# Fitting a nanobody to formate dehydrogenase subunit delta

How does a binder grip a surface where oily and polar side chains lie side by side? Covering methionine or phenylalanine shelters it from water, but covering glutamine or asparagine can cost hydrogen bonds. A largely helical site on formate dehydrogenase subunit delta, from Halomonadaceae, poses this problem to a nanobody (VHH).

Target sequence: MALQQDEHLVRMVNQIAANLGGGRDEVQAVESIRNHVEKFWARSMKQRLIASLAKDDNELAPLARLATQQLAERQAQKER

Starting nanobody: EVQLVESGGGLVQAGGSLRLSCVASGIIIENHALAWYRQPPGNERDWVATIFGEMTMYADSVKGRFTVSRDNAKNTLYLQMNSLEPEDTATYYCWDYLNGIWGQGTLVTVSS

In silico complex, binder last:
């Protein structure tokens, strides 16, 4: 089964969340994931990841979802 | 120990082509999201392309000219660069999103 481009980005951030979430409290883990995406993901990749939040059937893991929501909030503040 | 080693850089005339390689060890690249970045002299690293599974994404400045691919049997990531321009001059790095690891870089110089 071939995955859509957005589904691959969700799987990427879920993998990063699994790698960065261990041994930390939730707040620190979420910030670390968000910071990784802000630092190392291209703007177009971040924009597509943020757009995935609007899909009811997205497969975002809990920490990755929280980090993506933070990313979306920060992007919205910059666009004001 | 995870290691990424780039090669294939060099001096090329504008309009020319090069193919860069990034040989990975300590990971199975088929299971990882990987990227090419480049750092022009005196500038920050800029994203070039990402590959993960079937997904490829490209910076607007390279779309239609560059192609990212991989050979899972050789555990190698490639960047085919066509129609090179002087603005493509940079050190090119491969990047593993999951481990947060850069290669050492390979220099591409495009002369006008």

All structures and binding changes here are computed predictions, not measurements. Numbering runs sequentially along each chain and follows no antibody scheme. Each trial makes substitutions in the incumbent, the best nanobody so far, within its binding loops CDR1, CDR2 and CDR3. Residues belong to the nanobody unless assigned to the target.

## Around the target's Met12

Q: Phe52 in CDR2 rests against the target's His8, Arg11 and Met12. Would tryptophan in place of Phe52 hurt the predicted grip?

A: Yes, it would greatly weaken modelled binding. No reliable bound arrangement emerges, perhaps because the larger ring does not fit.

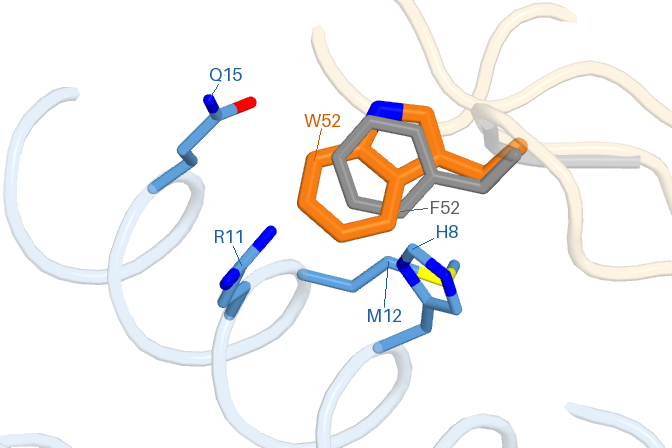
Tryptophan in place of Phe52, with the old side chain gray, the new one orange, and target His8, Arg11, Met12 and Gln15 blue. In every panel, a dashed line is a polar contact in that particular model; the text counts only contacts that most of the models share.

Q: Ala33 in CDR1 touches target Met12, and the backbone of Thr56 in CDR2 hydrogen-bonds to target Gln5. Verdict on isoleucine in place of Ala33 with alanine in place of Thr56?

A: Strongly detrimental, as predicted by the model. Ile33 adds target Gln15, but Ala56 has no lasting contact. Thr50 shifts from target Met45 to Met12, Phe52 loses target His8, and Met55 loses target Leu9. Bulk at 33 may displace CDR2, though either substitution could be responsible.

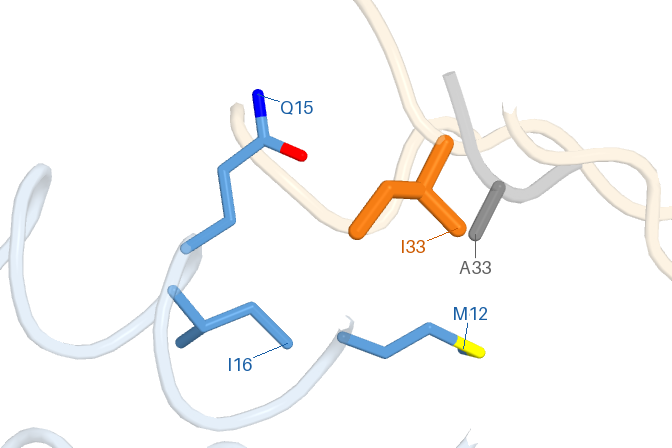
Isoleucine in place of Ala33, with target Met12, Gln15 and Ile16.

Q: Leu98 in CDR3 lies against target Gln15 and Asn19, with a backbone hydrogen bond to the latter. Would phenylalanine in place of Leu98 strengthen the modelled grip?

A: Yes, it strengthens predicted binding, and this variant becomes the incumbent. Phe98 keeps the backbone bond and covers target Met12, Gln15 and Ile16. Its broad ring probably reaches hydrophobic surface that leucine misses.

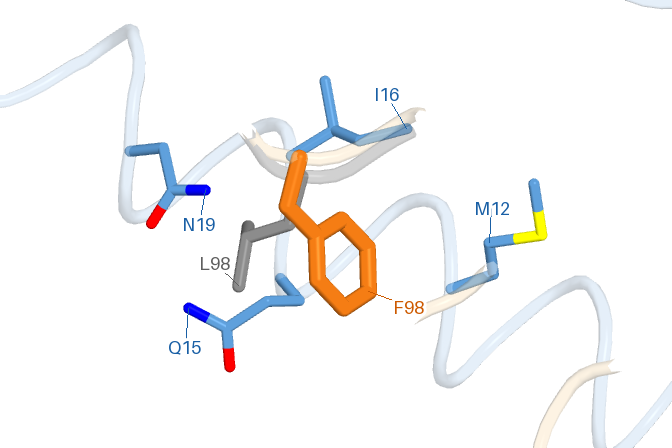
Phenylalanine in place of Leu98, with target Met12, Gln15, Ile16 and Asn19.

Q: Phe52 now touches target Arg11 and Met12. Does methionine in place of Phe52 reduce computed affinity?

A: Yes, the predicted drop is large. Met52 touches the same residues, so the contacts do not explain it. A flexible chain may simply fill the space less well than a flat ring.

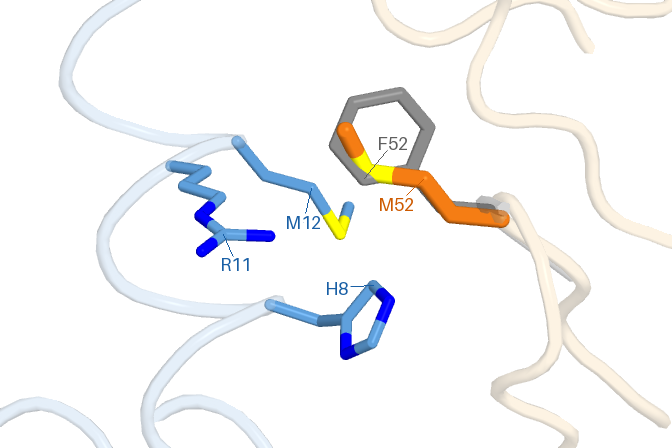
Methionine in place of Phe52, with target His8, Arg11 and Met12.

Q: Phe98 covers target Met12, Gln15 and Ile16. Would serine in place of Phe98 hurt the predicted grip?

A: Yes, modelled binding would suffer badly, and the nanobody cannot be placed with confidence. Small, polar serine presumably leaves the hydrophobic patch uncovered.

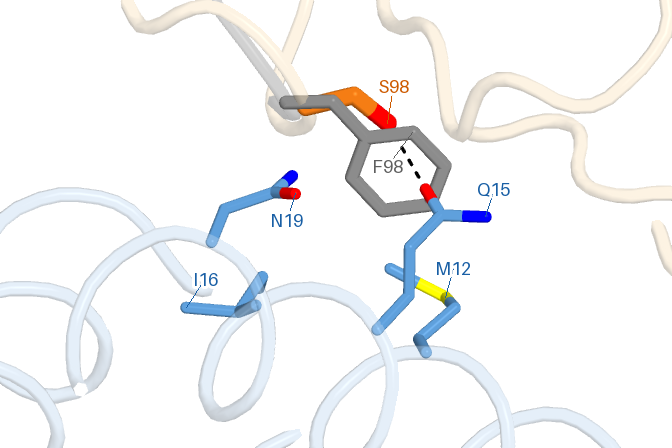
Serine in place of Phe98, with target Met12, Gln15, Ile16 and Asn19.

## From the target's Phe40 and Met45 across to its first helix

Q: In CDR3, Trp95 leans on target Phe40, while Gly100 has no consistent partner. Verdict on methionine in place of both Trp95 and Gly100?

A: Beneficial in the prediction, and both enter the incumbent. Met95 still touches target Phe40, Met100 reaches target His36 and Phe40, and Tyr97 also gains that phenylalanine. Fuller enclosure of the ring is a plausible reason, but neither substitution can take the credit alone.

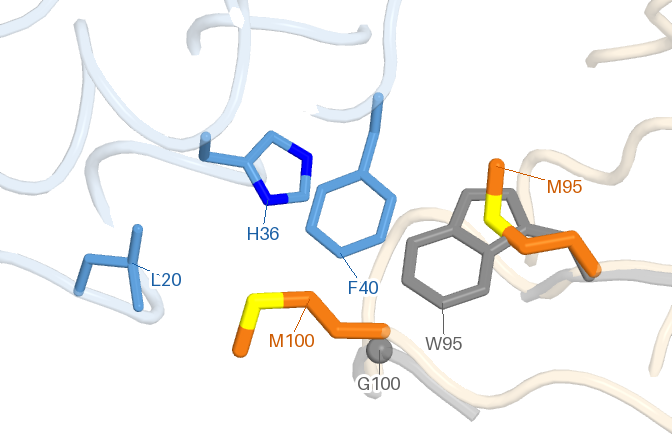
Methionine in place of Trp95 and Gly100, with target Leu20, His36 and Phe40.

Q: Phe52 meets target Arg11 and Met12, and Phe98 meets target Met12, Gln15 and Ile16. Would leucine in place of Phe52 with alanine in place of Phe98 strengthen the modelled grip?

A: No, the predicted grip is far weaker, with no dependable picture of the complex. Removing both rings probably strips away much of the packing around target Met12.

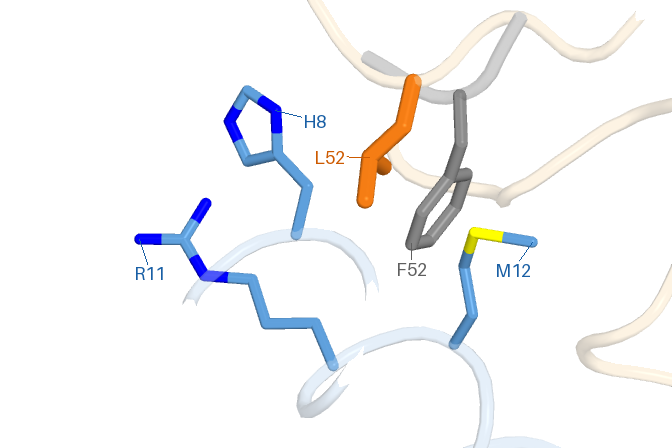
Leucine in place of Phe52, with target His8, Arg11 and Met12.

Q: Met57 in CDR2 touches target Leu9, Ser44 and Met45, and Met100 touches target His36 and Phe40. Does threonine in place of Met57 with isoleucine in place of Met100 reduce computed affinity?

A: No, predicted affinity stays about level, and the incumbent is retained. Thr57 keeps only target Met45, while Ile100 preserves methionine's contacts. Both positions seem tolerant, unless opposing effects cancel.

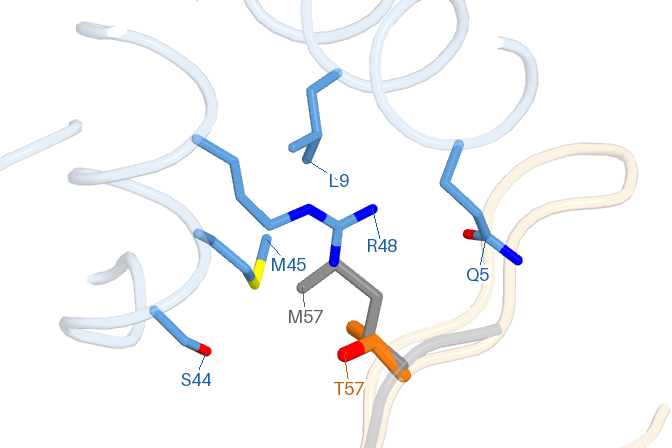
Threonine in place of Met57, with target Gln5, Leu9, Ser44, Met45 and Arg48.

Q: Thr50 in CDR2 sits against target Met45, and Phe98 against target Met12, Gln15 and Ile16. Would isoleucine in place of Thr50 with leucine in place of Phe98 hurt the predicted grip?

A: Yes, modelled binding would weaken sharply. Ile50 adds target Met12, and Tyr97 gains a hydrogen bond to target Phe40's backbone. Leu98, however, returns to target Gln15 and Asn19, which likely undoes the ring's earlier benefit.

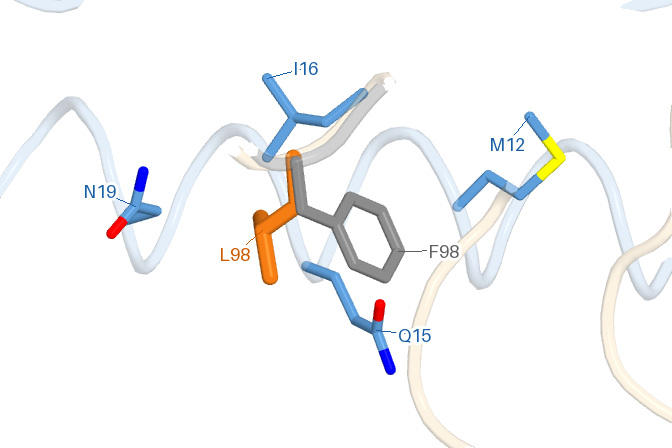
Leucine in place of Phe98, with target Met12, Gln15, Ile16 and Asn19.

## CDR2 and CDR3 along the first helix

Q: Phe52 and Phe98 share target Met12, the former also touching target Arg11 and the latter target Gln15 and Ile16. Verdict on tyrosine in place of Phe52 with glutamine in place of Phe98?

A: Highly detrimental to predicted binding. Tyr52 adds target His8, and both new residues hydrogen-bond to target Gln15, but the packing at 98 disappears. The bonds apparently cannot repay that loss, perhaps because water offers similar ones.

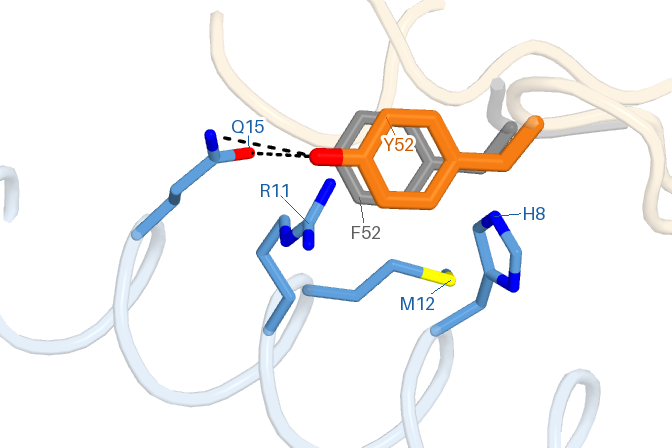
Tyrosine in place of Phe52, with target His8, Arg11, Met12 and Gln15.

Q: Thr56 bonds through its backbone to target Gln5, while Phe98 spans target Met12, Gln15 and Ile16. Would asparagine in place of Thr56 with serine in place of Phe98 strengthen the modelled grip?

A: No, it is expected to loosen greatly, and the nanobody's placement is uncertain. Ser98 does this alone, so the trial says little about Asn56.

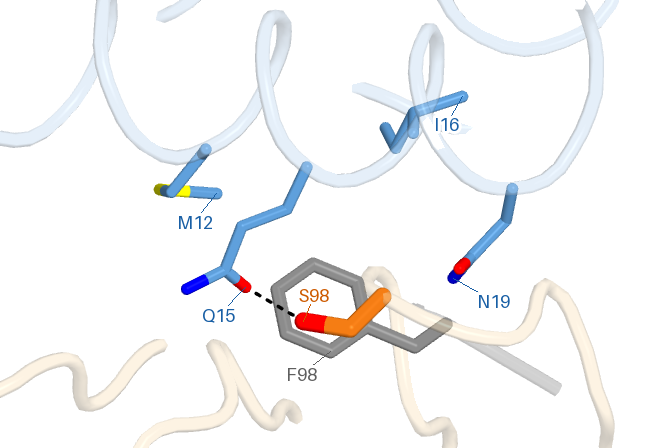
Serine in place of Phe98, beside target Met12, Gln15, Ile16 and Asn19.

Q: Met55 in CDR2 lies along target Gln5, His8 and Leu9, and Phe98 along target Met12, Gln15 and Ile16. Does asparagine in place of Met55 with serine in place of Phe98 reduce computed affinity?

A: Yes, predicted affinity falls steeply, and no trustworthy complex results. Ser98 could again account for this, masking any effect of Asn55.

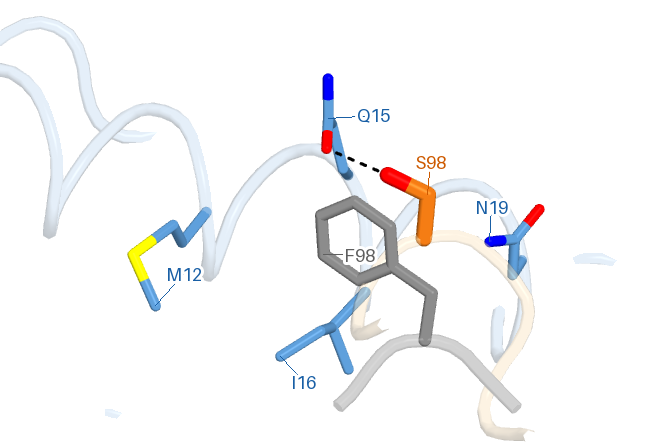
Serine in place of Phe98, shown with target Met12, Gln15, Ile16 and Asn19.

## The surface between the target's Phe40 and Gln15

Q: Phe52 contacts target Arg11 and Met12, and Met95 contacts target Phe40. Would tyrosine in place of Phe52 with arginine in place of Met95 hurt the predicted grip?

A: Yes, modelled binding would be much weaker. Tyr52 adds target His8. Arg95 still reaches target Phe40, but Tyr97 and framework Trp102 lose it. A charge may disrupt this hydrophobic cluster, though Tyr52 could share the blame.

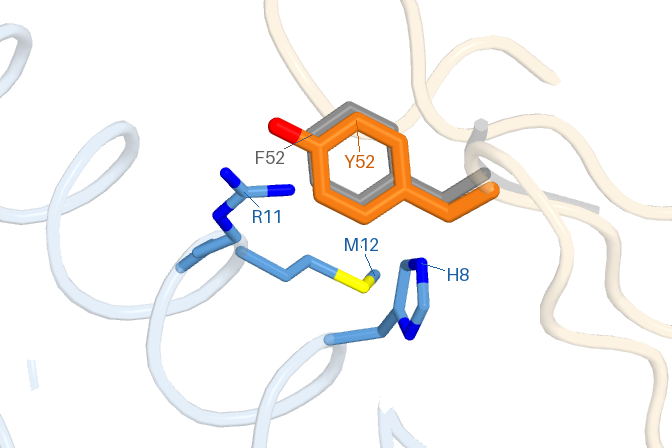
Tyrosine in place of Phe52, with target His8, Arg11 and Met12.

Q: Thr50 touches target Met45. Tyr97 nestles among target Met12, Phe40, Trp41 and Met45, with a backbone hydrogen bond to target His36. Verdict on glutamate in place of Thr50 with lysine in place of Tyr97?

A: Severely detrimental in the model, which finds no convincing bound arrangement. Burying charges against such oily surface is probably costly, as is losing the ring.

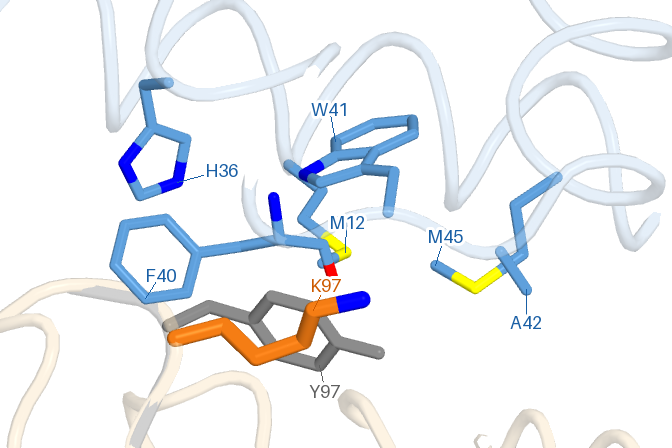
Lysine in place of Tyr97, overlaid on the earlier design's pose, with target Met12, His36, Phe40, Trp41, Ala42 and Met45.

Q: Phe98 rests on target Met12, Gln15 and Ile16. Would tyrosine in place of Phe98 strengthen the modelled grip?

A: No, it greatly weakens predicted binding. Tyr98 keeps target Gln15 but trades target Met12 and Ile16 for Asn19. Backbone hydrogen bonds appear from Tyr98 to target Asn19 and from Asn31 to target Gln15. The added hydroxyl may resist burial and steer the ring off the hydrophobic patch.

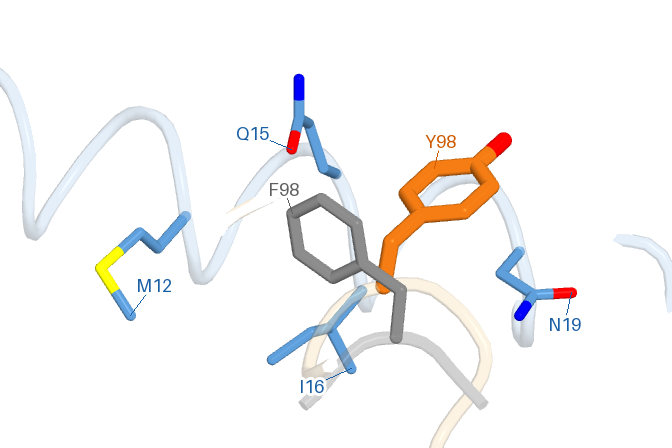
Tyrosine in place of Phe98, with target Met12, Gln15, Ile16 and Asn19.

Q: Thr56 makes its backbone bond to target Gln5, and Met95 touches target Phe40. Does valine in place of Thr56 with phenylalanine in place of Met95 reduce computed affinity?

A: No, it raises predicted affinity, and both join the incumbent. Each keeps the same partner, so the contacts leave the gain unexplained. Phe95 may offer better ring-to-ring packing, or Val56 may suit its loop.

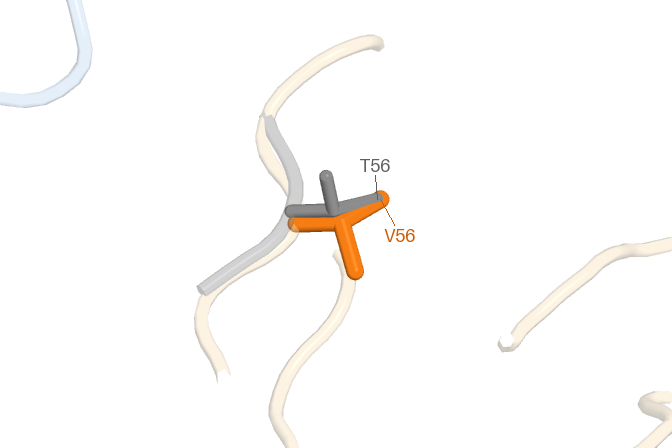
Valine in place of Thr56, with no target residue near enough to draw.

Q: Tyr97 touches target Met12, Phe40, Trp41 and Met45 and bonds to target His36, while Phe98 now touches target Gln15 and Ile16. Would phenylalanine in place of Tyr97 with lysine in place of Phe98 hurt the predicted grip?

A: Yes, it would weaken modelled binding. Phe97 keeps the packing but loses the backbone bond. Lys98 retains only target Gln15, to which Asn31 gains a backbone bond. Either the lost bond or the uncovering of target Ile16 could matter.

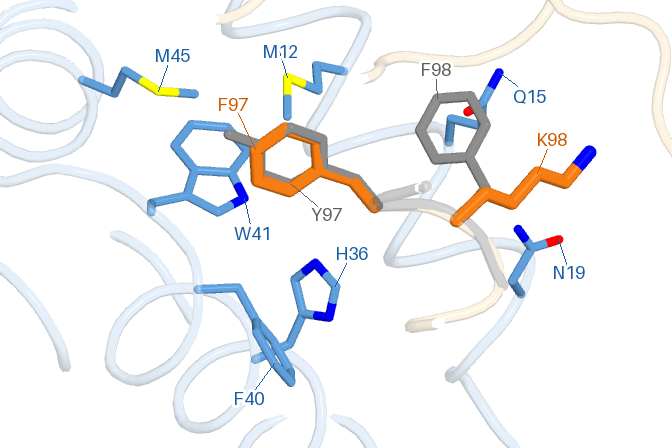
Phenylalanine in place of Tyr97 and lysine in place of Phe98, with target Met12, Gln15, Asn19, His36, Phe40, Trp41 and Met45.

## From the target's His8 to Asn19

Q: Ala33 touches target Met12, and Phe52 now touches target His8, Arg11 and Met12. Verdict on asparagine in place of Ala33 with isoleucine in place of Phe52?

A: Very detrimental to computed binding. Asn33 adds a hydrogen bond to target Gln15, and Phe98 gains target Asn19. However, Ile52, Met55, Val56 and Met57 lose target Arg11, Leu9, Gln5 and Ser44, respectively, suggesting that CDR2 sits less snugly.

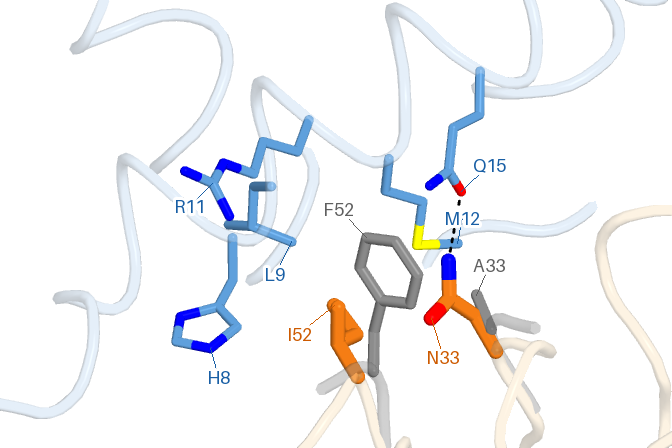
Isoleucine in place of Phe52 and asparagine in place of Ala33, with target His8, Leu9, Arg11, Met12 and Gln15.

Q: Glu54 in CDR2 makes a backbone hydrogen bond to target His8, and Phe98 covers target Gln15 and Ile16. Would aspartate in place of Glu54 with isoleucine in place of Phe98 strengthen the modelled grip?

A: No, the predicted grip weakens. Ile98 keeps the ring's partners and adds packing and a backbone bond at target Asn19, while Phe52 gains target Gln15. Yet Asp54 only grazes target His8, and Val56 loses its bond to target Gln5. Loosening CDR2 may outweigh the gains, or isoleucine may fit less well.

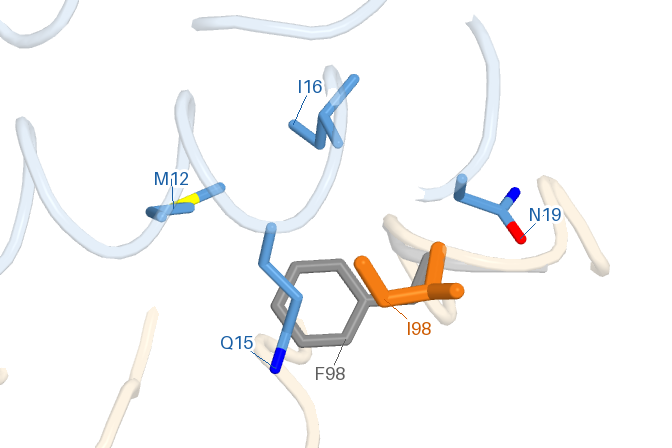
Isoleucine in place of Phe98, with target Met12, Gln15, Ile16 and Asn19.

## The whole interface

The best design overall carries Val56, Phe95, Phe98 and Met100. It is predicted to bind far better than the starting nanobody, and its interface is modelled with confidence.

Final nanobody: EVQLVESGGGLVQAGGSLRLSCVASGIIIENHALAWYRQPPGNERDWVATIFGEMVMYADSVKGRFTVSRDNAKNTLYLQMNSLEPEDTATYYCFDYFNMIWGQGTLVTVSS

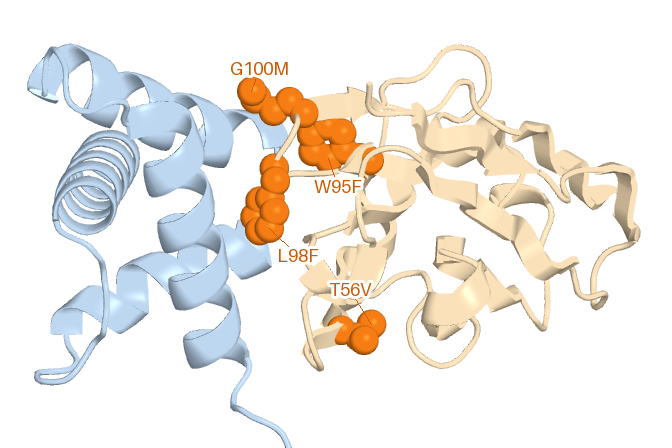
The final complex, with the target pale blue, the nanobody pale orange, and side chains that differ from the start as orange spheres.

The predictions favor phenylalanine at 52 and 98, along the target helix bearing Met12 and Ile16. Single substitutions support both choices: phenylalanine beats tryptophan and methionine at 52, and leucine, serine and tyrosine at 98.

Around target Phe40, they favor a hydrophobic enclosure of Phe95, Tyr97, Met100 and Trp102, although the evidence comes from paired substitutions, and isoleucine may also serve at 100. Framework Tyr37 bonds to target Phe40's backbone and Trp47 covers target Ala42 and Met45, but these, like Trp102, are untested. In CDR2, the favored design lays Met55 and Met57 against target Leu9 and keeps backbone bonds from 54 and 56.

Paired trials also suggest keeping 33 small and avoiding charges at 50, 95, 97 and 98. Above all, the predictions favor preserving well-fitted hydrophobic packing over trading it for new hydrogen bonds to target Gln15.